# Side-chain edits in a minibinder against a sigma factor 70 region 4 domain protein

Target, an RNA polymerase sigma factor 70 region 4 type 2 domain-containing protein: MKALKSFDYKILSGYMENYQTLVDEYKTQASEMSEQRYNRVEDVVKGITEVYNTATLQEQQLIKMLWWDKHPYDIIADVLGITENTIKHAREAILRRVAKASVYI

Starting minibinder, 79 residues: SLPDFLKQQLKRGPNDPESIANMLAAYADMEGIPLGEEEQKTLRKEFKKLADQLPPEQRKIAEEAADLFLKFIAEFQAQ

Structure prediction before any mutation:
């Protein structure tokens, strides 16, 4: 299995942050996309959806707070009752799951 | 295009430069945009042109996000 590097995590974080926009584009603008973009958007949307739907309730809340609501780490740590270091490790674990599910790797 | 995407993110009330840089990286990956040294030089000029057209607060955010993005790309290409 290919190891992810620092830049890969930045791309995957961008996927997460763009998720709702990508879902909207996938549903409403498919005919305006190149074949390459459509296939990539489909893979990313389905991959993130699968990871979210198979995640624990705490992981789902972390995903929302990290990438969709974009709360600072200290707020997330307080709300979830975990450390910021735990958030950093959980973030990378989620992104590795997204990488596999979205065929990034 | 990457400059057009950056402008779109700034209109949405951008969070912070790192978030925008991550979204730029994801957009470039998904579009299959080539990012060699010559493309990076062109993008730097295009990002500066866009930033110069922005109000001061958005200009600062756009410049920082563009710098972060191009720094990430340069590091990636060096590997």
């Amino acid at each position: 299995m290919k190891a992810l590097k620092s830049f890969d995590y930045k791309i995957l974080s961008g996927y997460m942050e763009n998720y709702q926009t990508l879902v909207d584009e996938y549903k409403t603008q498919a005919s305006e996309m190149s074949e390459q973009r459509y296939n990539r958007v489909e893979d990313v949307v389905k991959g993130i959806t699968e990871v979210y739907n198979t995640a624990t309730l705490q992981e789902q809340q972390l995903i929302k707070m990290l990438w969709w609501d974009k709360h600072p780490y200290d707020i997330i740590a307080d709300v979830l009752g975990i450390t910021e270091n735990t958030i950093k490790h959980a973030r990378e674990a989620i992104l590795r799951r997204v990488a596999k599910a979205s065929v990034y790797i | 295009s990457l400059p057009d995407f950056l402008k779109q993110q700034l209109k949405r009330g951008p969070n912070d430069p790192e978030s925008i840089a991550n979204m730029l990286a994801a957009y470039a990956d998904m579009e299959g945009i080539p990012l060699g040294e010559e493309e990076q030089k062109t993008l730097r000029k295009e990002f500066k042109k866009l930033a110069d057209q922005l109000p001061p607060e958005q200009r600062k955010i756009a410049e920082e996000a563009a710098d972060l993005f191009l720094k990430f790309i340069a590091e990636f290409q060096a590997q």

The site is largely helical. Along binder helix 2, Ala25 rests on target Phe7 and Ile11, Ala26 on target Gly14 and Tyr15, and Met30 on target Tyr15, Leu22, Arg40 and Val41. Binder Ser19 and Asp29 hydrogen-bond to target Glu17 and Tyr15, respectively, and binder Glu31 forms a salt bridge with target Arg37. From binder helix 4, Phe72, Ile73 and Phe76 gather around target Phe7.

All structures and binding outcomes here are computed predictions, and none has been measured. Each trial edits the best design so far and is compared with it.

## Trial 1. Asp29Ile and Met30Asp

Predicted affinity with Asp29Ile and Met30Asp declines from the starting design. The variant cannot be placed reliably, so its contacts are unknown. Isoleucine cannot keep the side-chain hydrogen bond to target Tyr15, and aspartate brings charge to a largely nonpolar patch, so either edit could be responsible.

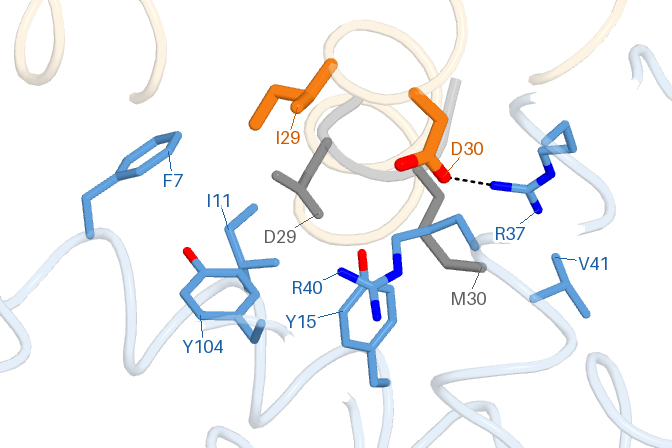
Asp29Ile and Met30Asp, with old side chains in gray, new ones in orange and target residues, including Ile11, Tyr15 and Arg40, in blue. Only one of the repeated predictions is pictured each time, with dashes for its possible hydrogen bonds; the text follows the consensus of the predictions, so the two can differ.

## Trial 2. Phe72Gly and Phe76Tyr

Following Phe72Gly and Phe76Tyr, the complex shows greatly improved predicted binding, and both edits are carried forward. Binder Tyr76 still covers target Phe7, adds packing against Lys5 and Asp8, and hydrogen-bonds to Asp8. Binder Gly72 only grazes target Phe7, while binder Ala25 now meets target Lys10 and binder Asn22 hydrogen-bonds to target Lys10 and Glu17. Binder Arg12 loses its bond to target Thr21. Removing the ring at 72 may let helix 2 settle closer, but the edits' effects cannot be separated.

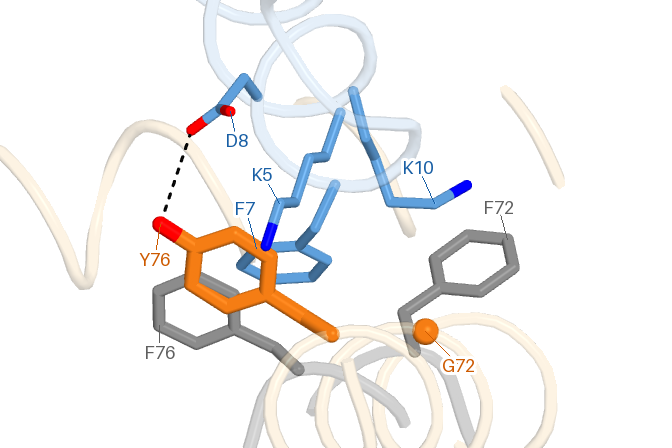
Phe72Gly and Phe76Tyr beside target Lys5, Phe7, Asp8 and Lys10.

## Trial 3. Ala25Gly and Ile73Met

After Ala25Gly and Ile73Met, modelled binding is reduced. Binder Ala25 packs against target Phe7, Lys10 and Ile11, whereas glycine only brushes Ile11. Binder Met73 maintains contact with target Phe7. The missing methyl group is a plausible cause, and glycine also tends to loosen helices.

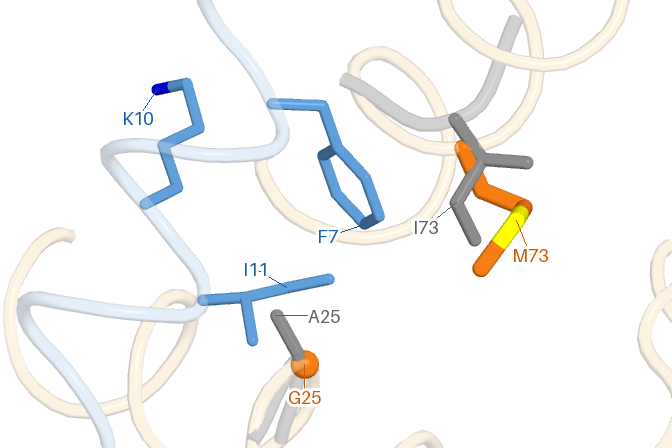
Ala25Gly and Ile73Met near target Phe7, Lys10 and Ile11.

## Trial 4. Asn22Tyr and Asp29Tyr

If Asn22Tyr and Asp29Tyr are applied, binding is expected to fall sharply. No dependable bound arrangement emerges. Both edits replace compact hydrogen-bonding groups with large rings, which may not fit beside target Lys10 and Tyr15, respectively.

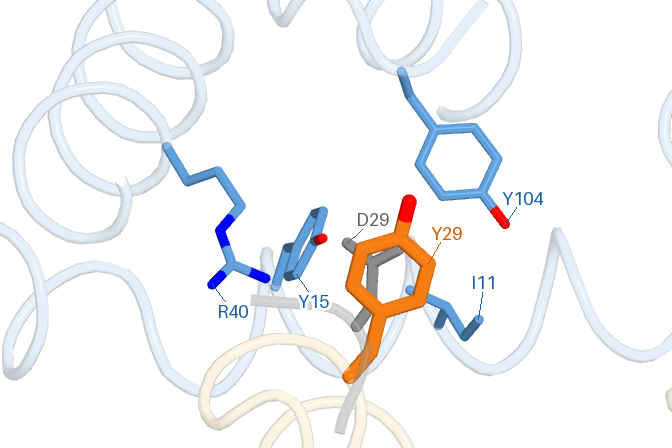
Asp29Tyr with target Ile11, Tyr15, Arg40 and Tyr104.

## Trial 5. Met23His and Met30Trp

Predicted affinity with Met23His and Met30Trp falls below the best design so far. Binder His23 turns faint contacts into hydrogen bonds with target Glu17 and Asn18, although binder Asn22 loses its bond to that glutamate. Binder Trp30 retains target Tyr15, Leu22 and Arg40 and adds Asn18. These richer contacts do not explain the decline.

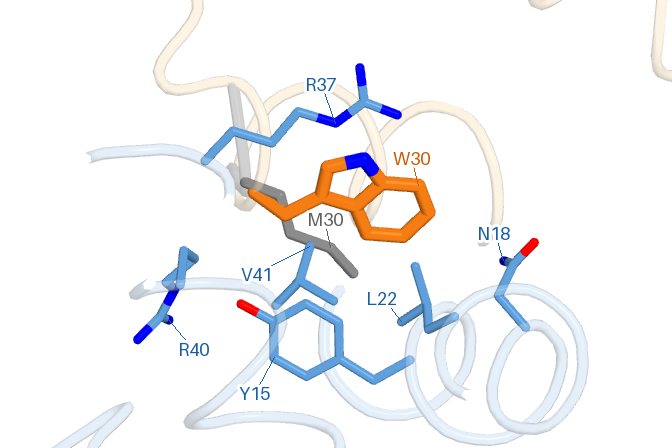
Met30Trp among target Tyr15, Asn18, Leu22 and Arg40.

## Trial 6. Arg12Glu and Ile73Val

Following Arg12Glu and Ile73Val, the complex shows essentially unchanged predicted binding, and neither edit is kept. Binder position 12 gives up a marginal contact with target Thr21, and valine still reaches target Phe7. Binder Asn22 loses both hydrogen bonds, which suggests that they contribute little.

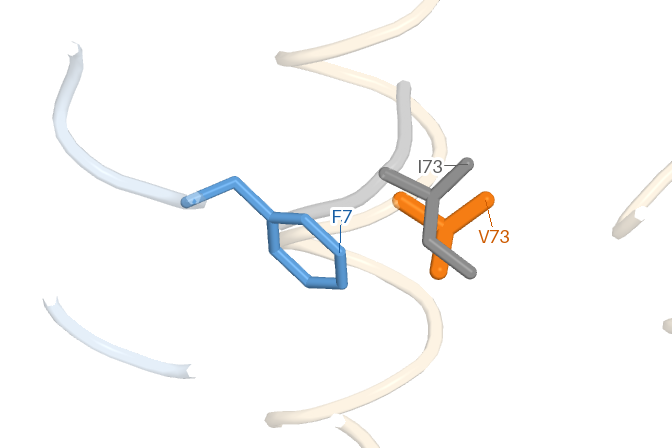
Ile73Val beside target Phe7.

## Trial 7. Ala26Ile and Tyr76Gln

After Ala26Ile and Tyr76Gln, computed binding is greatly reduced, and the binder's placement becomes uncertain. Binder Ala26 lies against target Gly14, where the helices probably approach too closely for a branched side chain. Glutamine also removes an aromatic partner of target Phe7, so the loss may be shared.

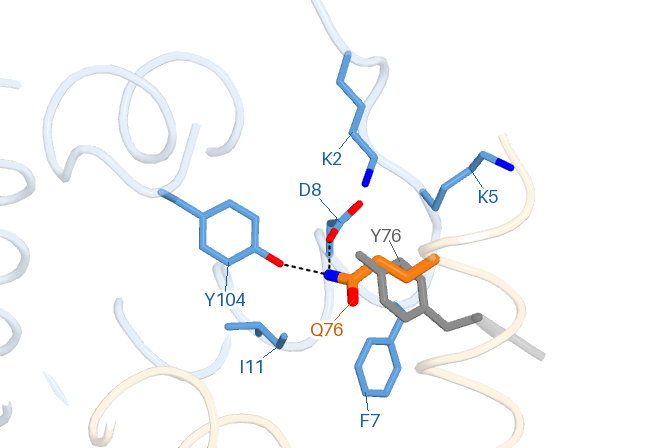
Tyr76Gln near target Lys5, Phe7 and Asp8.

## Trial 8. Ser19His and Asp29Phe

With Ser19His and Asp29Phe applied, binding is predicted to drop steeply. Binder His19 keeps the hydrogen bond to target Glu17 but exchanges the one to Lys70 for packing. Binder Phe29 lies against target Ile11 and Tyr104 but cannot hydrogen-bond to Tyr15. The added packing apparently fails to replace these polar contacts.

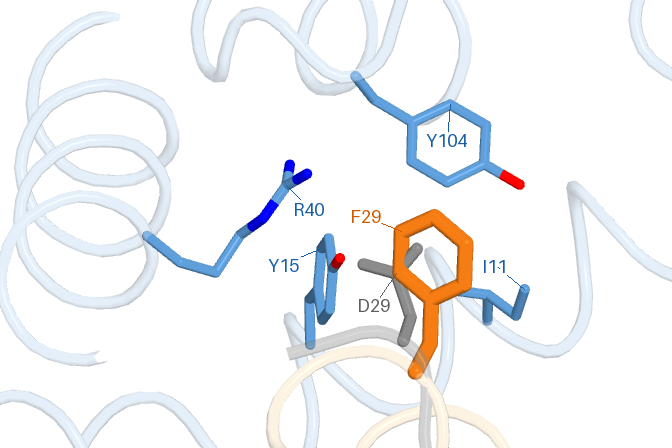
Asp29Phe with target Ile11, Tyr15, Arg40 and Tyr104.

## Trial 9. Met23Gln and Ile73Val

Predicted affinity with Met23Gln and Ile73Val is about level with the best design so far, which stays in place. Glutamine, like methionine, only skims target Gly14, Glu17 and Asn18. Valine again preserves contact with target Phe7, suggesting that a smaller nonpolar residue suffices there.

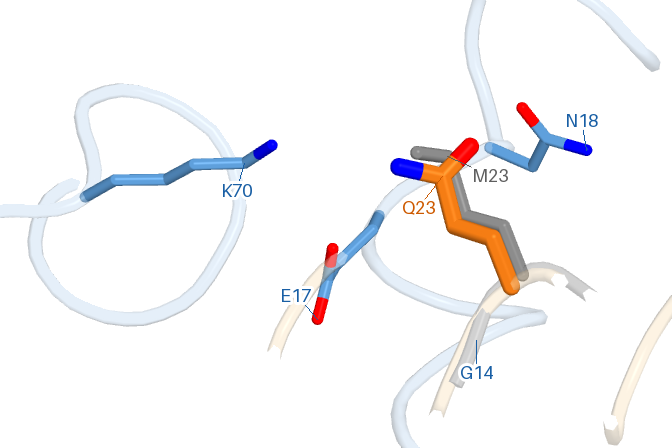
Met23Gln near target Gly14, Glu17, Asn18 and Lys70.

## Trial 10. Phe5His and Met23Leu

Following Phe5His and Met23Leu, the modelled complex shows impaired binding. Binder His5 newly reaches target Thr21 and hydrogen-bonds to Glu25, while binder Leu23 sits more firmly on target Glu17 and Asn18. Elsewhere, binder Tyr76 loses its bond to target Asp8, and binder Gln79 leaves target Lys5. Gains at one end may unseat the other.

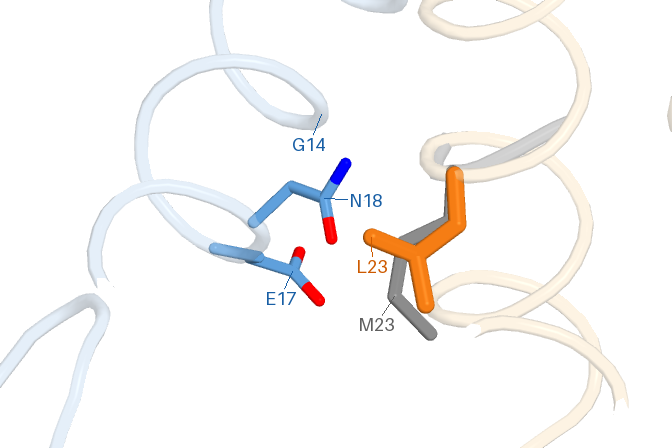
Met23Leu beside target Gly14, Glu17 and Asn18.

## Trial 11. Asp29Ile and Met30Leu

After Asp29Ile and Met30Leu, predicted binding is much weaker, with no reliable placement. Position 30 stays nonpolar this time, so suspicion falls on binder Ile29, which is shared with trial 1 and offers target Tyr15 no polar side chain. Leucine's branching could also contribute.

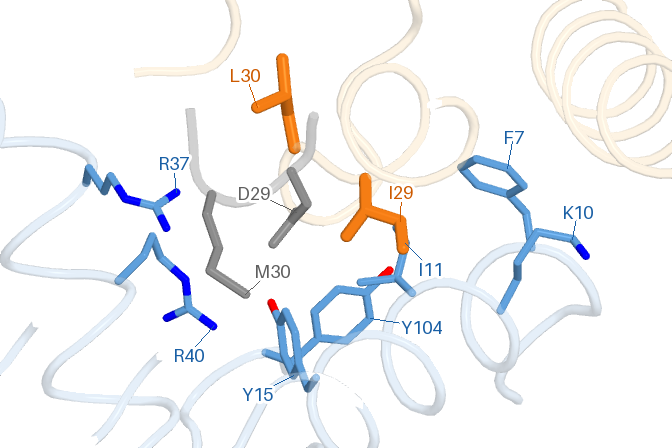
Asp29Ile and Met30Leu, overlaid on the earlier design's pose, near target Ile11, Tyr15 and Arg40.

## Trial 12. Met23Asn and Ala26Gly

If Met23Asn and Ala26Gly are applied, binding is expected to go down. Binder Asn23 gains a hydrogen bond to target Asn18, and binder Asp29 a salt bridge to target Arg40. Glycine gives up alanine's packing on target Gly14 and Tyr15. The cost could lie in asparagine or in the combination.

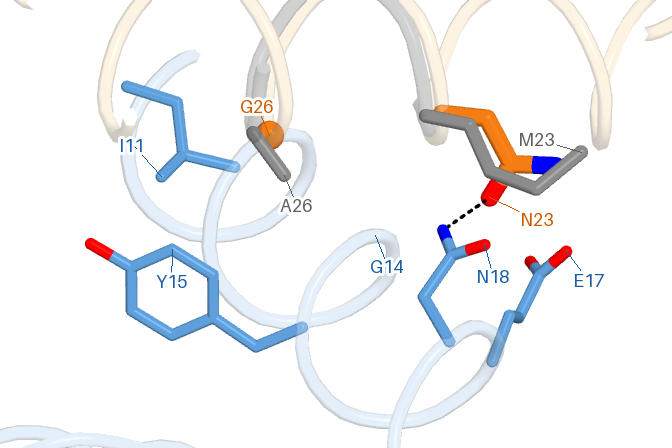
Met23Asn and Ala26Gly with target Gly14, Tyr15, Glu17 and Asn18.

## Trial 13. Ala25Thr and Met30Ile

Computed affinity with Ala25Thr and Met30Ile declines from the best design so far. Binder Thr25 retains target Phe7 and Ile11 but loses Lys10, and binder Phe69 separates from target Phe7. Binder Ile30 keeps methionine's partners. Both new side chains branch near the backbone, which may disturb the seating of helix 2.

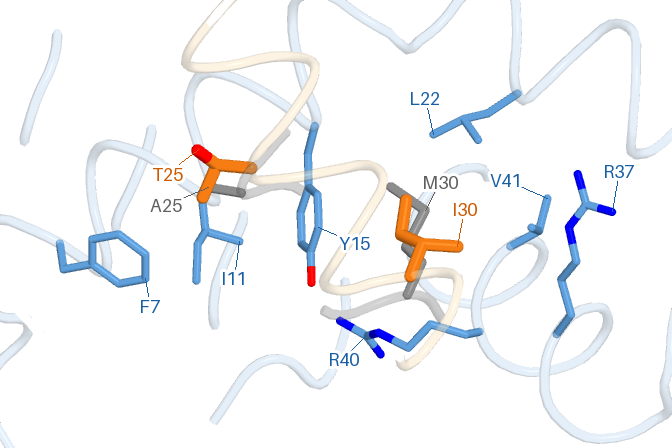
Ala25Thr and Met30Ile among target Phe7, Ile11, Tyr15, Leu22 and Arg40.

## Trial 14. Ala26Gly and Tyr76Met

Following Ala26Gly and Tyr76Met, the complex shows about the same predicted binding, and the edits are not retained. Binder Gly26 makes only light contacts, while binder Met76 holds target Phe7 but loses Lys5 and Asp8. Neither alanine's methyl nor tyrosine's hydrogen bond therefore seems essential, although new packing of binder Pro14 against target Lys70 may compensate.

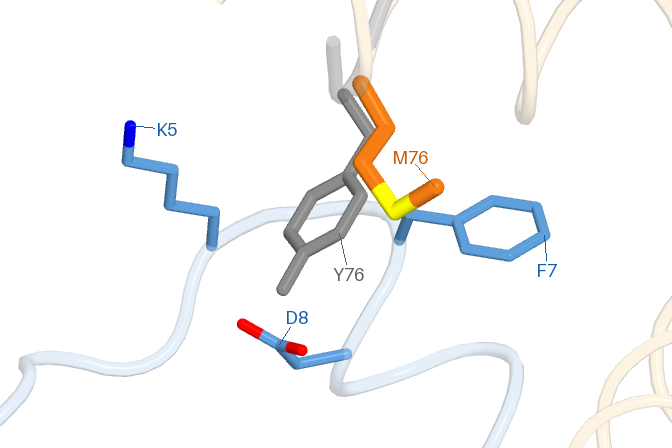
Tyr76Met beside target Lys5, Phe7 and Asp8.

## Trial 15. Ala25Ile and Glu31Lys

After Ala25Ile and Glu31Lys, modelled binding is severely reduced, and no trustworthy complex is obtained. Isoleucine may crowd target Phe7 and Ile11, while lysine replaces the salt bridge to target Arg37 with a like charge. Either could account for the loss.

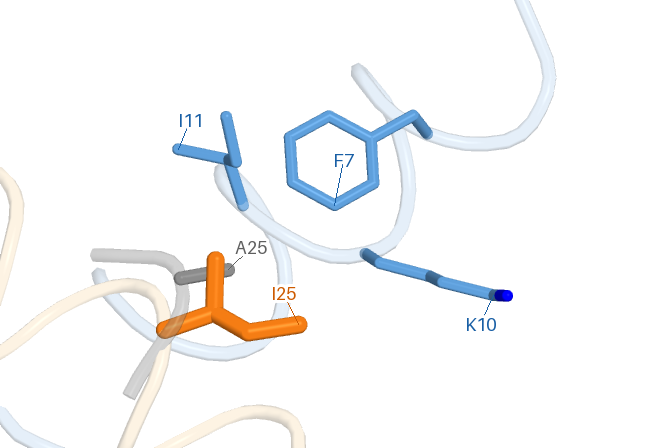
Ala25Ile near target Phe7, Lys10 and Ile11.

## Trial 16. Asp29His and Gly32Glu

With Asp29His and Gly32Glu applied, binding is predicted to go up, and both edits are kept. Binder His29 packs against target Ile11, Tyr15 and Tyr104 while preserving the Tyr15 hydrogen bond. In the binder's loop, where glycine only grazes target Gln36, Glu32 forms a salt bridge with target Arg40. The backbone of binder Met30 gains hydrogen bonds to target Tyr15 and Arg40, while binder Asn22 loses its own. A compact polar ring and a complementary charge may both help.

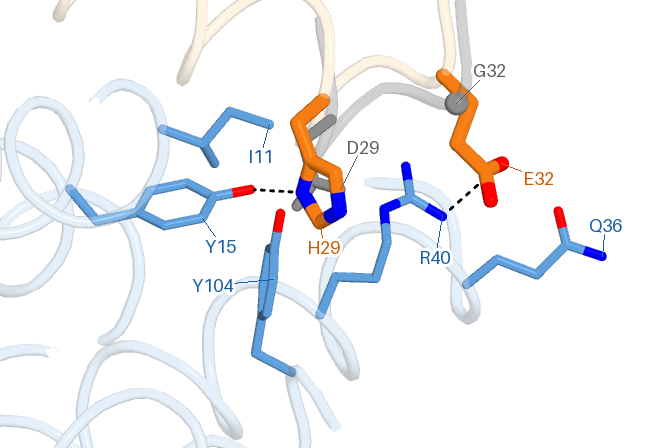
Asp29His and Gly32Glu with target Ile11, Tyr15, Gln36, Arg40 and Tyr104.

## The resulting design and the target's preferences

The best design overall carries Asp29His, Gly32Glu, Phe72Gly and Phe76Tyr, and its predicted binding is far better than that of the start.

Final sequence: SLPDFLKQQLKRGPNDPESIANMLAAYAHMEEIPLGEEEQKTLRKEFKKLADQLPPEQRKIAEEAADLFLKGIAEYQAQ

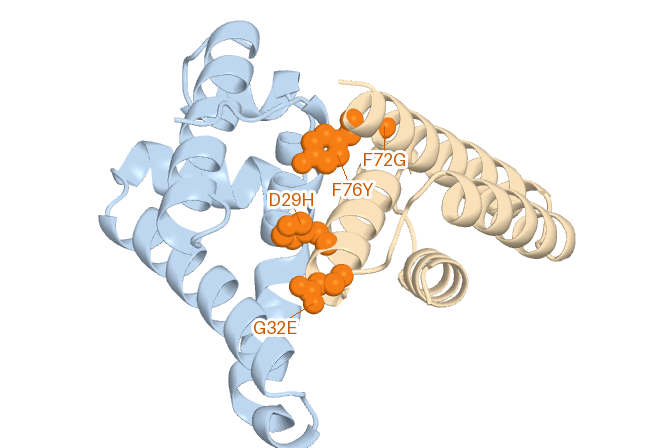
The whole final complex, with the target in pale blue, the binder in pale orange and side chains that differ from the start as orange spheres.

The predictions favor a binder whose helix 2 lies close against target Ile11, Gly14 and Tyr15, although paired edits make each positional preference an inference. That helix is best served by alanine at 25, a very small residue at 26, a compact hydrogen-bonding side chain such as histidine at 29, and flexible methionine at 30. Glutamates at binder 31 and 32 complement target Arg37 and Arg40. On binder helix 4, the favored arrangement covers target Phe7 with isoleucine or valine at 73 and tyrosine at 76, accompanied by glycine at 72.

The predictions disfavor designs with branched residues at binder 25, 26 or 30, isoleucine or larger aromatic rings at 29, or a positive charge facing target Arg37. Extra contacts around binder position 23 bring no predicted gain in the pairs tried, so close fit at the center appears to matter more than adding contacts nearby.